# Editing a minibinder against a carboxymuconolactone decarboxylase-like protein

The target is a carboxymuconolactone decarboxylase-like domain-containing protein from Pseudomonadota.

Target sequence: MTENDKPKDELLAKGLAMMDEVYGPGVSDMTAMVADYPYPGETVRHLFGEIWNRPHLSIRDRRLLVLGATAMLGRPDLVEVQVRGAILNNELDDNQLEEVALQLAFYAGWGNTTAVWKGIQEAKKKVAEERAAQAKT

Starting binder sequence: SDEDVEEVRARLAKLNGGKPVDLDIRSAKEAAEVAQMINNAMLVMDLFFGDPDDPEMDKEILHANLNQIVELMRERLEEMRQ

In silico complex, binder last:
């Protein structure tokens, strides 16, 4: 049947495109594989397709809010994912990333912020490695 | 280099329960692309299925989708060769 039989996929398409903008190119291809599960599917459609696409806060502003919330979890892996996106989009330079950790130490606590610091360093390392690999081609 | 290709093959085999994945990787450039696709797949699984109390759940979902992931890799590599 035709493309006209998938009008509900417009929100999914917007969400998938936003996933690439938030996390980096190629992420949407992998996300599409799990979008048929109810929870990931609703997250892609509504969080990314609608909320992240709203005006009044940029992707950068929204990312700073997510970094603040993520700091409270003490999970460097989640911080790394956000910081990678921020670096790829040129949202936050090295000095600004230092300021993120300093600010959060006094709100999320120094223990949780050690995880933030680790996530920042890991993201910087991995992006540098990716860029070096790209330069070989 | 051949080391880059073999490292990526090892990463794929680890995701495939220790068994080799039938994917024709012909250069370091292709290995880098496959490595990035692995990283993106792992990122997505962590975002939606990550459970700090149950790390085996991530492996199960990734394993269940591995054939589809590899088919995407084949398509991407063929695009690069044109």
């Amino acid at each position: 049947m035709t493309e006209n039989d998938k009008p509900k996929d417009e929100l999914l398409a917007k969400g998938l495109a936003m996933m690439d903008e938030v996390y980096g190119p190629g992420v949407s291809d992998m996300t599409a594989m799990v979008a048929d599960y109810p929870y990931p599917g609703e997250t892609v459609r509504h969080l990314f397709g609608e909320i992240w696409n709203r005006p009044h806060l940029s992707i950068r502003d929204r990312r700073l809010l997510v970094l603040g919330a993520t700091a409270m979890l003490g999970r460097p892996d989640l911080v790394e994912v956000q910081v990678r996106g921020a670096i790829l989009n040129n949202e936050l330079d090295d000095n600004q990333l230092e300021e993120v950790a300093l600010q959060l130490a006094f709100y999320a606590g120094w223990g949780n912020t050690t995880a933030v610091w680790k996530g920042i360093q890991e993201a910087k390392k991995k992006v540098a490695e990716e860029r070096a690999a790209q330069a070989k081609t | 280099s051949d080391e880059d290709v073999e490292e990526v093959r090892a990463r794929l085999a680890k995701l495939n329960g220790g068994k080799p994945v039938d994917l024709d990787i012909r250069s370091a450039k292709e290995a880098a692309e496959v490595a990035q696709m692995i990283n993106n797949a792992m990122l997505v699984m962590d975002l939606f299925f990550g459970d700090p109390d149950d790390p085996e759940m991530d492996k199960e979902i990734l394993h269940a989708n591995l054939n589809q992931i590899v088919e995407l890799m084949r398509e991407r590599l063929e695009e690069m060769r044109q």

All structures and outcomes here are computed predictions, and none has been tested by experiment.

## Round 1: I69A + L72K

With the starting design as the reference, what happens when two hydrophobic residues of binder helix 3 become alanine and lysine?

Result: The pair is predicted to improve binding, and the edited design becomes the reference. I69 and L72 both rest against target M30 and M33. The small A69 only grazes these methionines, while K72 keeps contact with M30, plausibly through the hydrocarbon part of its side chain. In helix 2, binder N40 gains contact with target M30, and binder V44 with target V34. Less bulk on helix 3 may let helix 2 settle in, though neither edit can be credited alone.

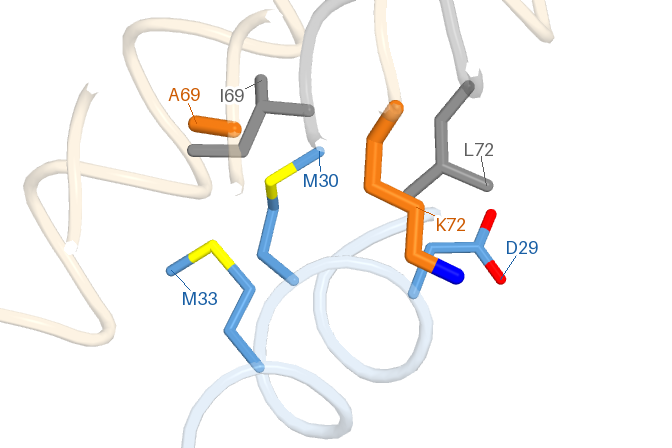
L72K and I69A near target D29, M30 and M33, with old side chains gray, new ones orange and target residues blue. Each close-up shows one of several predicted models, with close polar atoms joined by dashes; the text goes by what most predictions agree on, which may be fewer bonds.

## Round 2: M37V + L47R

How does binder helix 2 respond to a shorter side chain at 37 and a positive charge at 47?

Result: Predicted affinity falls sharply, and the reference stands. In the reference, M37 lies against target M30 and L47 against target Y23. The variant cannot be placed reliably, so its contacts are unknown. Arginine may be costly to bury beside Y23, and valine may be too short to reach M30.

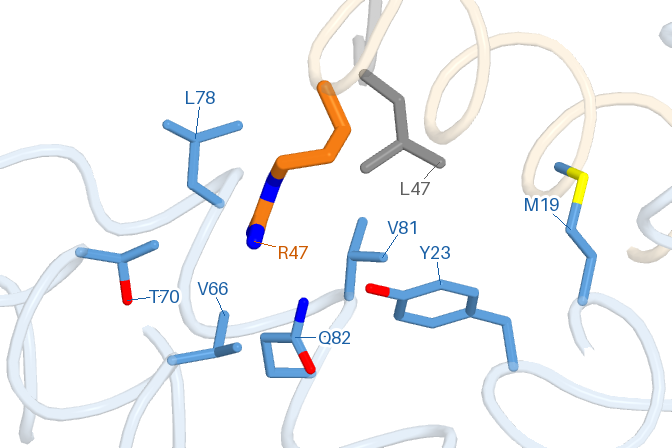
L47R among target residues including M19, Y23, L78 and V81.

## Round 3: N40W + F48I + G50L

What follows from enlarging binder positions 40 and 50 while removing the ring at 48?

Result: The variant is predicted to bind far worse and is set aside. In the reference, N40 hydrogen-bonds to the backbone of target P25, F48 nestles against target V34, P40 and T43, and loop residue G50 brushes target R75. No dependable arrangement emerges for the variant. Isoleucine may fill the ring's space poorly, or either larger residue may crowd the interface.

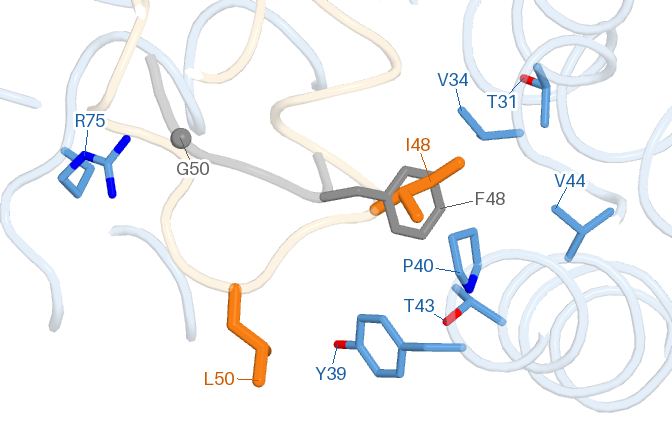
F48I and G50L with target residues including V34, P40, T43 and R75.

## Round 4: N39M + L43E + Q68H

Suppose binder helix 2 takes a methionine and a glutamate, and helix 3 a histidine. Which way does the prediction move?

Result: The modelled interaction gets much weaker, so no edit is kept. In the reference, N39 hydrogen-bonds to target E130, L43 sits among target Y23, V27 and V81, and Q68 touches target M33. The variant's placement is uncertain. Methionine cannot donate that hydrogen bond, and glutamate brings charge to a largely nonpolar patch, so either could contribute.

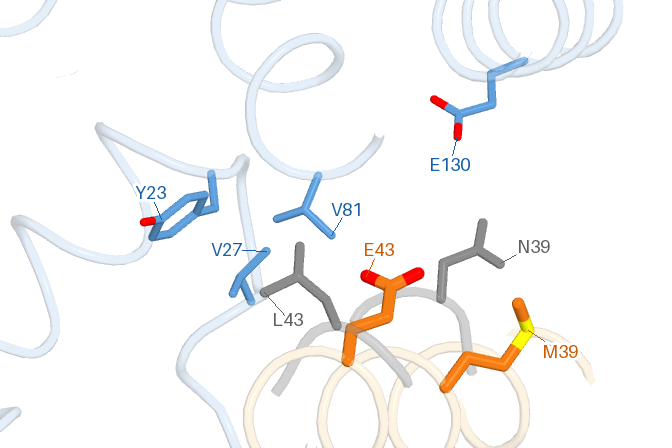
L43E and N39M beside target Y23, V27, V81 and E130.

## Round 5: G50Q + Q68L

What is the effect of adding a glutamine to the binder's loop and replacing one in helix 3 with leucine?

Result: These edits are predicted to impair binding severely, and both are dropped. Q50 makes a hydrogen bond to target R75, which glycine only skims, and L68 meets target M33 as glutamine does. However, binder D46 loses its salt bridge to R75 and its contact with target D77, and binder M37 leaves target M30. The new hydrogen bond may come at the expense of more useful contacts.

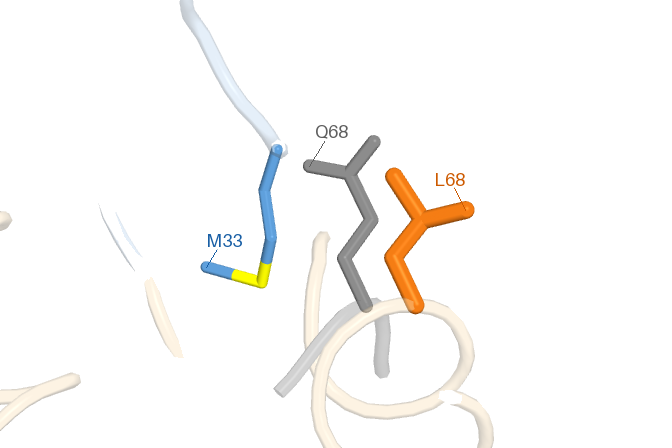
Q68L next to target M33.

## Round 6: V34I + Q36K

Does it matter if binder helix 2 carries a slightly larger residue at 34 and a lysine at 36?

Result: Predicted affinity is about the same, and the reference is retained. Neither valine nor isoleucine at binder position 34 holds a contact with the target. Q36 only brushes target Q134, and K36 finds no lasting partner, which suggests that both positions contribute little.

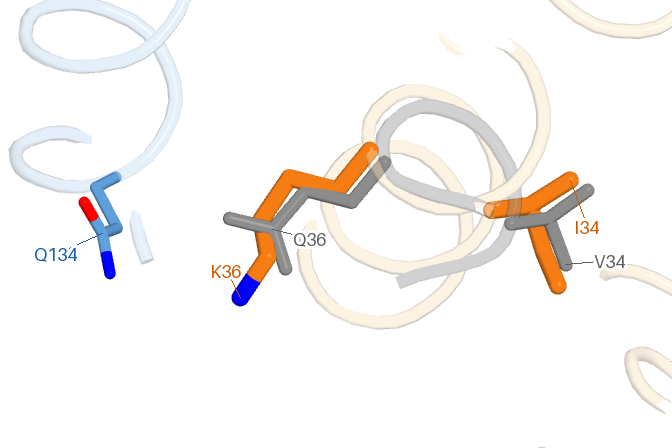
Q36K and V34I with target Q134.

## Round 7: M42E

What does a negative charge at position 42 of binder helix 2 do?

Result: The modelled interaction is essentially unchanged, so M42 stays. Neither side chain engages the target consistently. Nearby contacts shift, with binder L47 gaining target V81 and binder L43 losing target V27, for example. The charge is probably tolerated because it lies outside the contact surface.

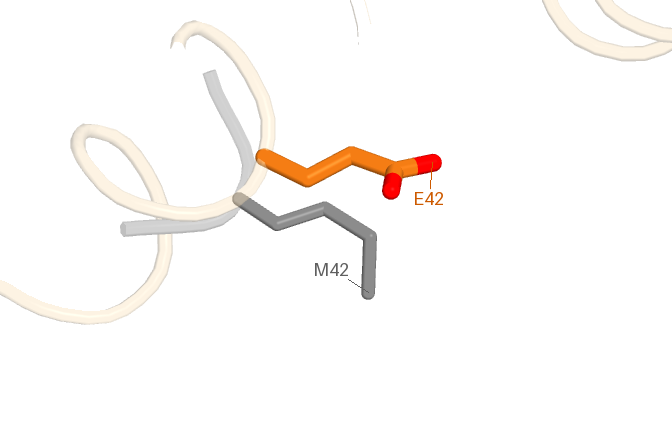
M42E, with no target residue close enough to draw.

## Round 8: D46A + F48N + N65H

How does the binder fare with alanine at 46 and asparagine at 48 in helix 2, plus histidine at 65 in helix 3?

Result: It is predicted to bind much worse, and the reference holds. In the reference, D46 forms a salt bridge with target R75, F48 contacts target V34, P40 and T43, and N65 lightly touches target M33 and V34. The variant has no trustworthy bound position. Trading a large nonpolar ring for a small amide is a plausible cause, although alanine also gives up the salt bridge.

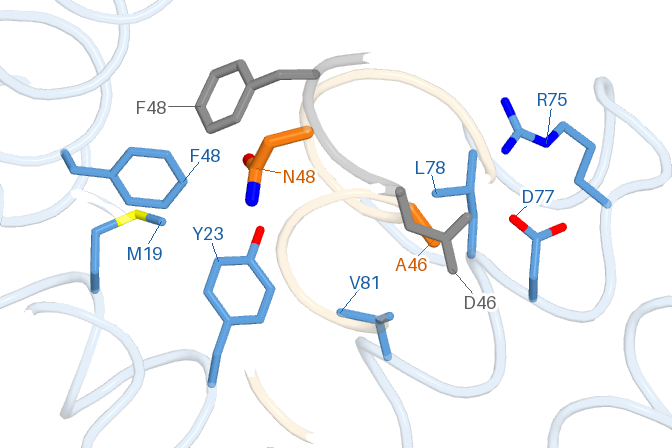
F48N and D46A, with the variant laid onto the reference's pose, near target residues including M19, Y23, R75 and D77.

## Round 9: D51W

What happens when an aspartate in the binder's loop becomes tryptophan?

Result: Predicted affinity falls, and D51 is kept. D51 touches target D77 despite their shared negative charge, whereas W51 makes no lasting target contact. Removing the repulsion might be expected to help, so the contacts explain this poorly. The loop may simply suit a small polar residue.

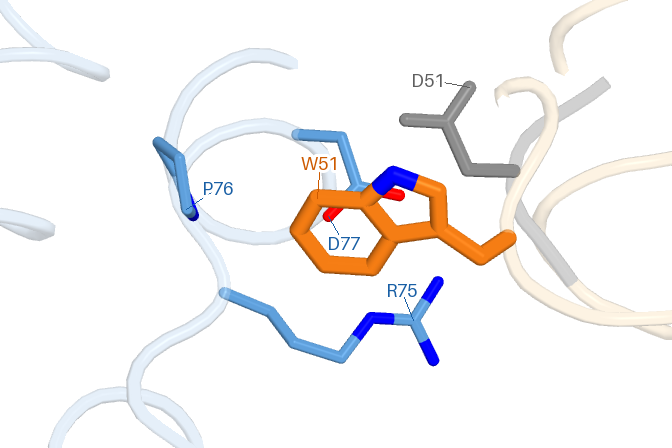
D51W near target R75, P76 and D77.

## Round 10: V44L + F49E + Q68L

What comes of leucines at binder positions 44 and 68, together with a glutamate at 49?

Result: The combination is predicted to impair binding greatly and is discarded. In the reference's helix 2, V44 fits against target M30, T31 and V34, and F49 against target V34 and Y37. In helix 3, Q68 meets target M33. The variant's complex is too uncertain to read. Glutamate probably suits the ring's nonpolar site badly, and leucine may overfill the valine's space.

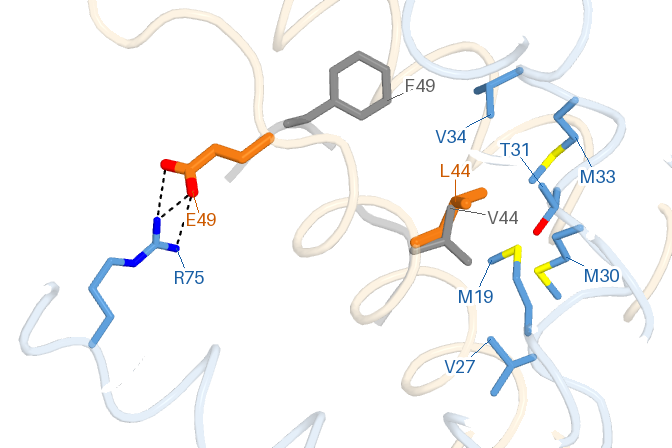
V44L and F49E with target residues including M30, T31, M33 and V34.

## Round 11: M37R + D46N + A69I

Binder position 37 gains a charge, 46 loses one, and 69 returns to isoleucine. What is the net effect?

Result: The modelled interaction gets weaker, leaving the reference in place. R37 exchanges methionine's contact with target M30 for a salt bridge to target D29. N46 hydrogen-bonds to target D77, relieving a like-charge pairing but forfeiting the salt bridge to target R75. I69 presses more fully on target M30 and M33, while binder V44 and F48 both lose target V34. As in round 1, bulk at 69 may hinder helix 2, but the edits are not separated.

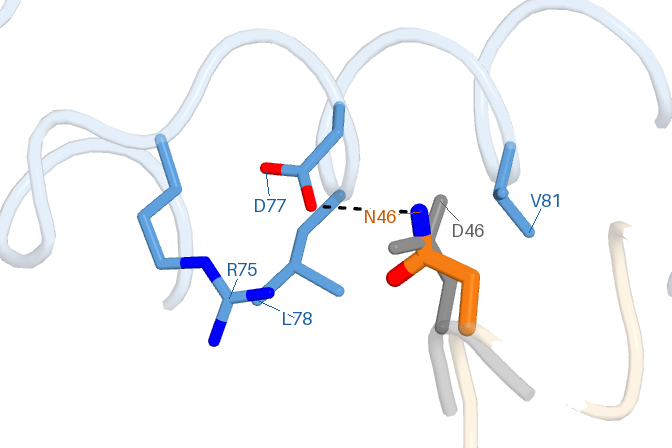
D46N beside target R75, D77, L78 and V81.

## Round 12: A41F

What if the alanine at 41 in binder helix 2 grows into phenylalanine?

Result: Predicted affinity rises, and F41 joins the reference. A41 reaches only target M30, while the ring lies against both M30 and M33. Flexible, sulfur-containing methionines are good partners for aromatic rings, and the larger residue probably fills spare room. Binder N65 also gains a hydrogen bond to target Y37. Since the edit comes alone, the gain belongs to it.

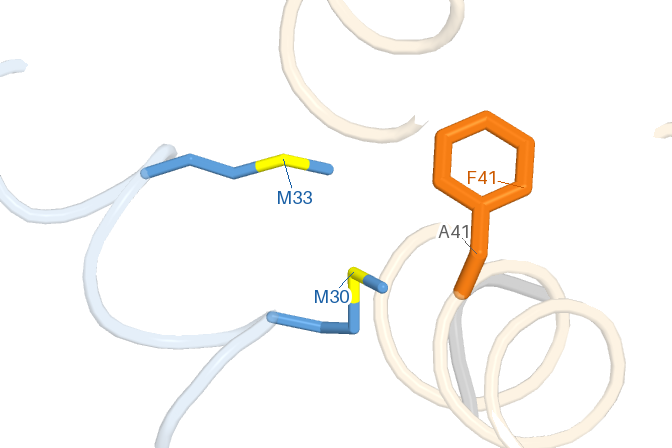
A41F against target M30 and M33.

## Round 13: Q68K + K72L

In binder helix 3, what results from placing a lysine at 68 and restoring leucine at 72?

Result: The variant is predicted to bind about as well as the reference and is not adopted. K68 keeps glutamine's contact with target M33 and adds a hydrogen bond to its backbone. Position 72 switches from target D29 to target M30. Either these changes matter little or they offset each other.

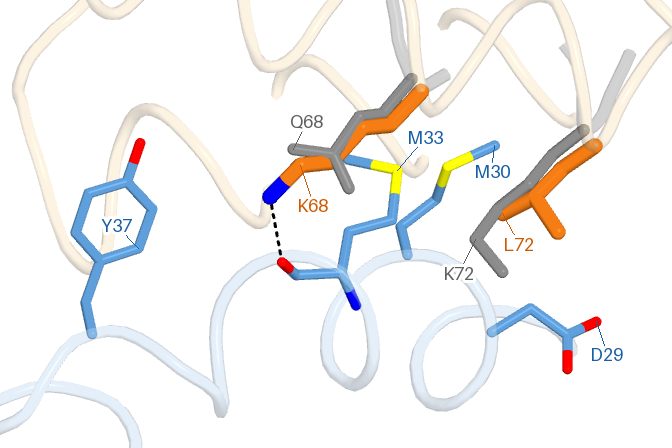
K72L and Q68K near target D29, M30, M33 and Y37.

## Round 14: D4L + L43V + D46K

How does the binder respond to losing a charge in helix 1, shortening residue 43 and reversing the charge at 46?

Result: The modelled interaction gets stronger, and all three edits enter the reference. D46 pairs with target R75 but sits close to the negative target D77. K46 instead lies along target D77 and V81 and forms a salt bridge with target E80, albeit near the positive target K126. V43 keeps target Y23 and V81 while giving up target V27, and L4 loses the aspartate's salt bridge to target K136. Lysine's fit to the acidic patch is an appealing explanation, but no variant isolates it.

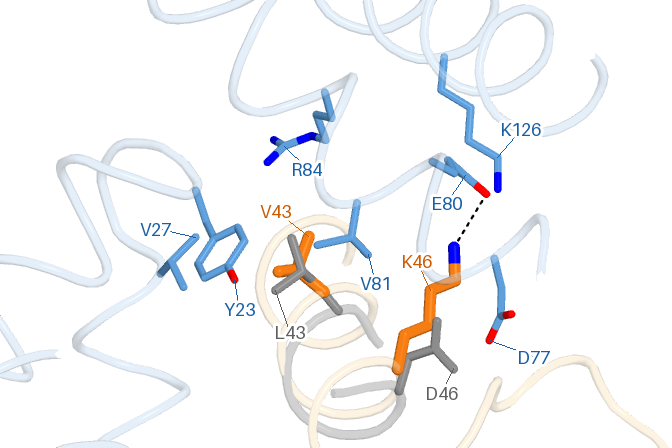
D46K and L43V with target residues including Y23, D77, E80, V81 and K126.

## Round 15: N40W

What does tryptophan at position 40 of binder helix 2 do on its own?

Result: The edit is predicted to impair binding, so N40 remains. Both residues hydrogen-bond to the backbone of target P25 and touch target G26 and V27, and W40 also reaches target M30. These contacts do not account for the loss. A compact amide may fit this target loop with less strain.

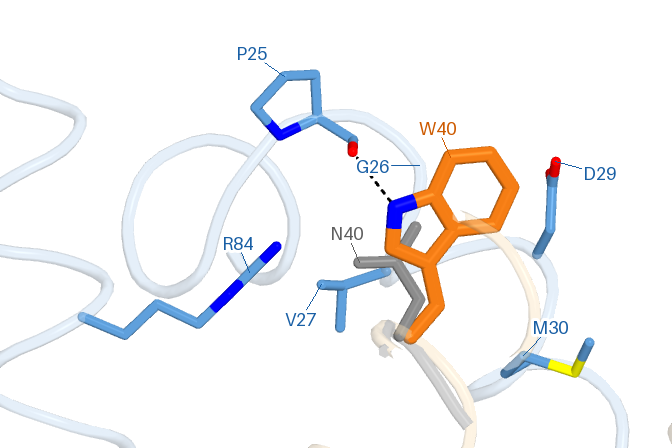
N40W beside target residues including P25, G26, V27 and M30.

## Round 16: F41M

How does methionine compare with phenylalanine at binder position 41?

Result: Predicted affinity hardly moves, and the reference keeps F41. M41 retains target M30 but not M33, while other contacts shift, including a new hydrogen bond from binder Q36 to target E130. Taken with round 12, this suggests that nonpolar bulk matters more here than the ring itself.

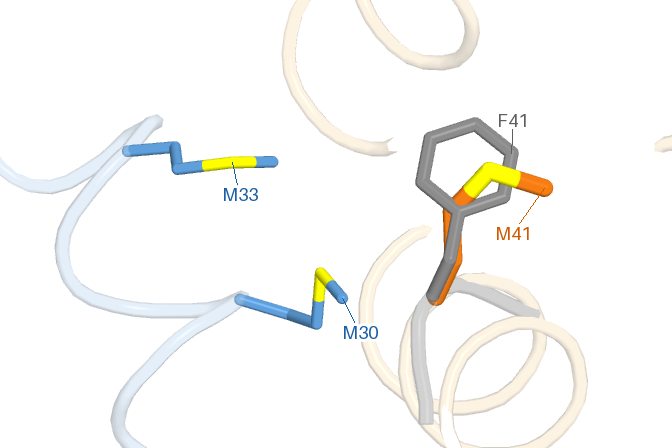
F41M next to target M30 and M33.

## The final design and what the target wants

The best design is the reference from round 14, which is predicted to bind far better than the start. It carries D4L + A41F + L43V + D46K + I69A + L72K.

Final binder sequence: SDELVEEVRARLAKLNGGKPVDLDIRSAKEAAEVAQMINNFMVVMKLFFGDPDDPEMDKEILHANLNQAVEKMRERLEEMRQ

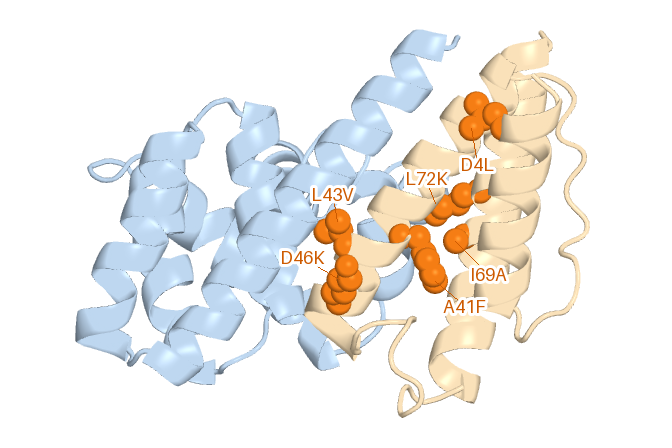
The whole final complex, with the target pale blue, the binder pale orange and side chains that differ from the start as orange spheres.

The predictions favor a nonpolar face on binder helix 2. M37 and a large residue at 41, phenylalanine or methionine, cover target M30. Binder V43 and L47 meet target Y23 and V81, while binder V44, F48 and F49 gather around target V34. Every variant with a charged or polar residue at 37, 43, 47, 48 or 49 is predicted to bind worse, although each carries other edits too.

Around that face, the predictions favor asparagine at 40 against the backbone of target P25. The best design also pairs N39 with target E130 and K46 with target E80, and keeps a small A69 beside the target's methionines, but these choices rest on combined edits. Binder positions 34, 36 and 42 tolerate the substitutions tried.

The predictions argue against tryptophan at binder positions 40 and 51. With less certainty, they also argue against replacing binder G50 or putting leucine at 68, since those edits appear only in combinations with much weaker modelled binding.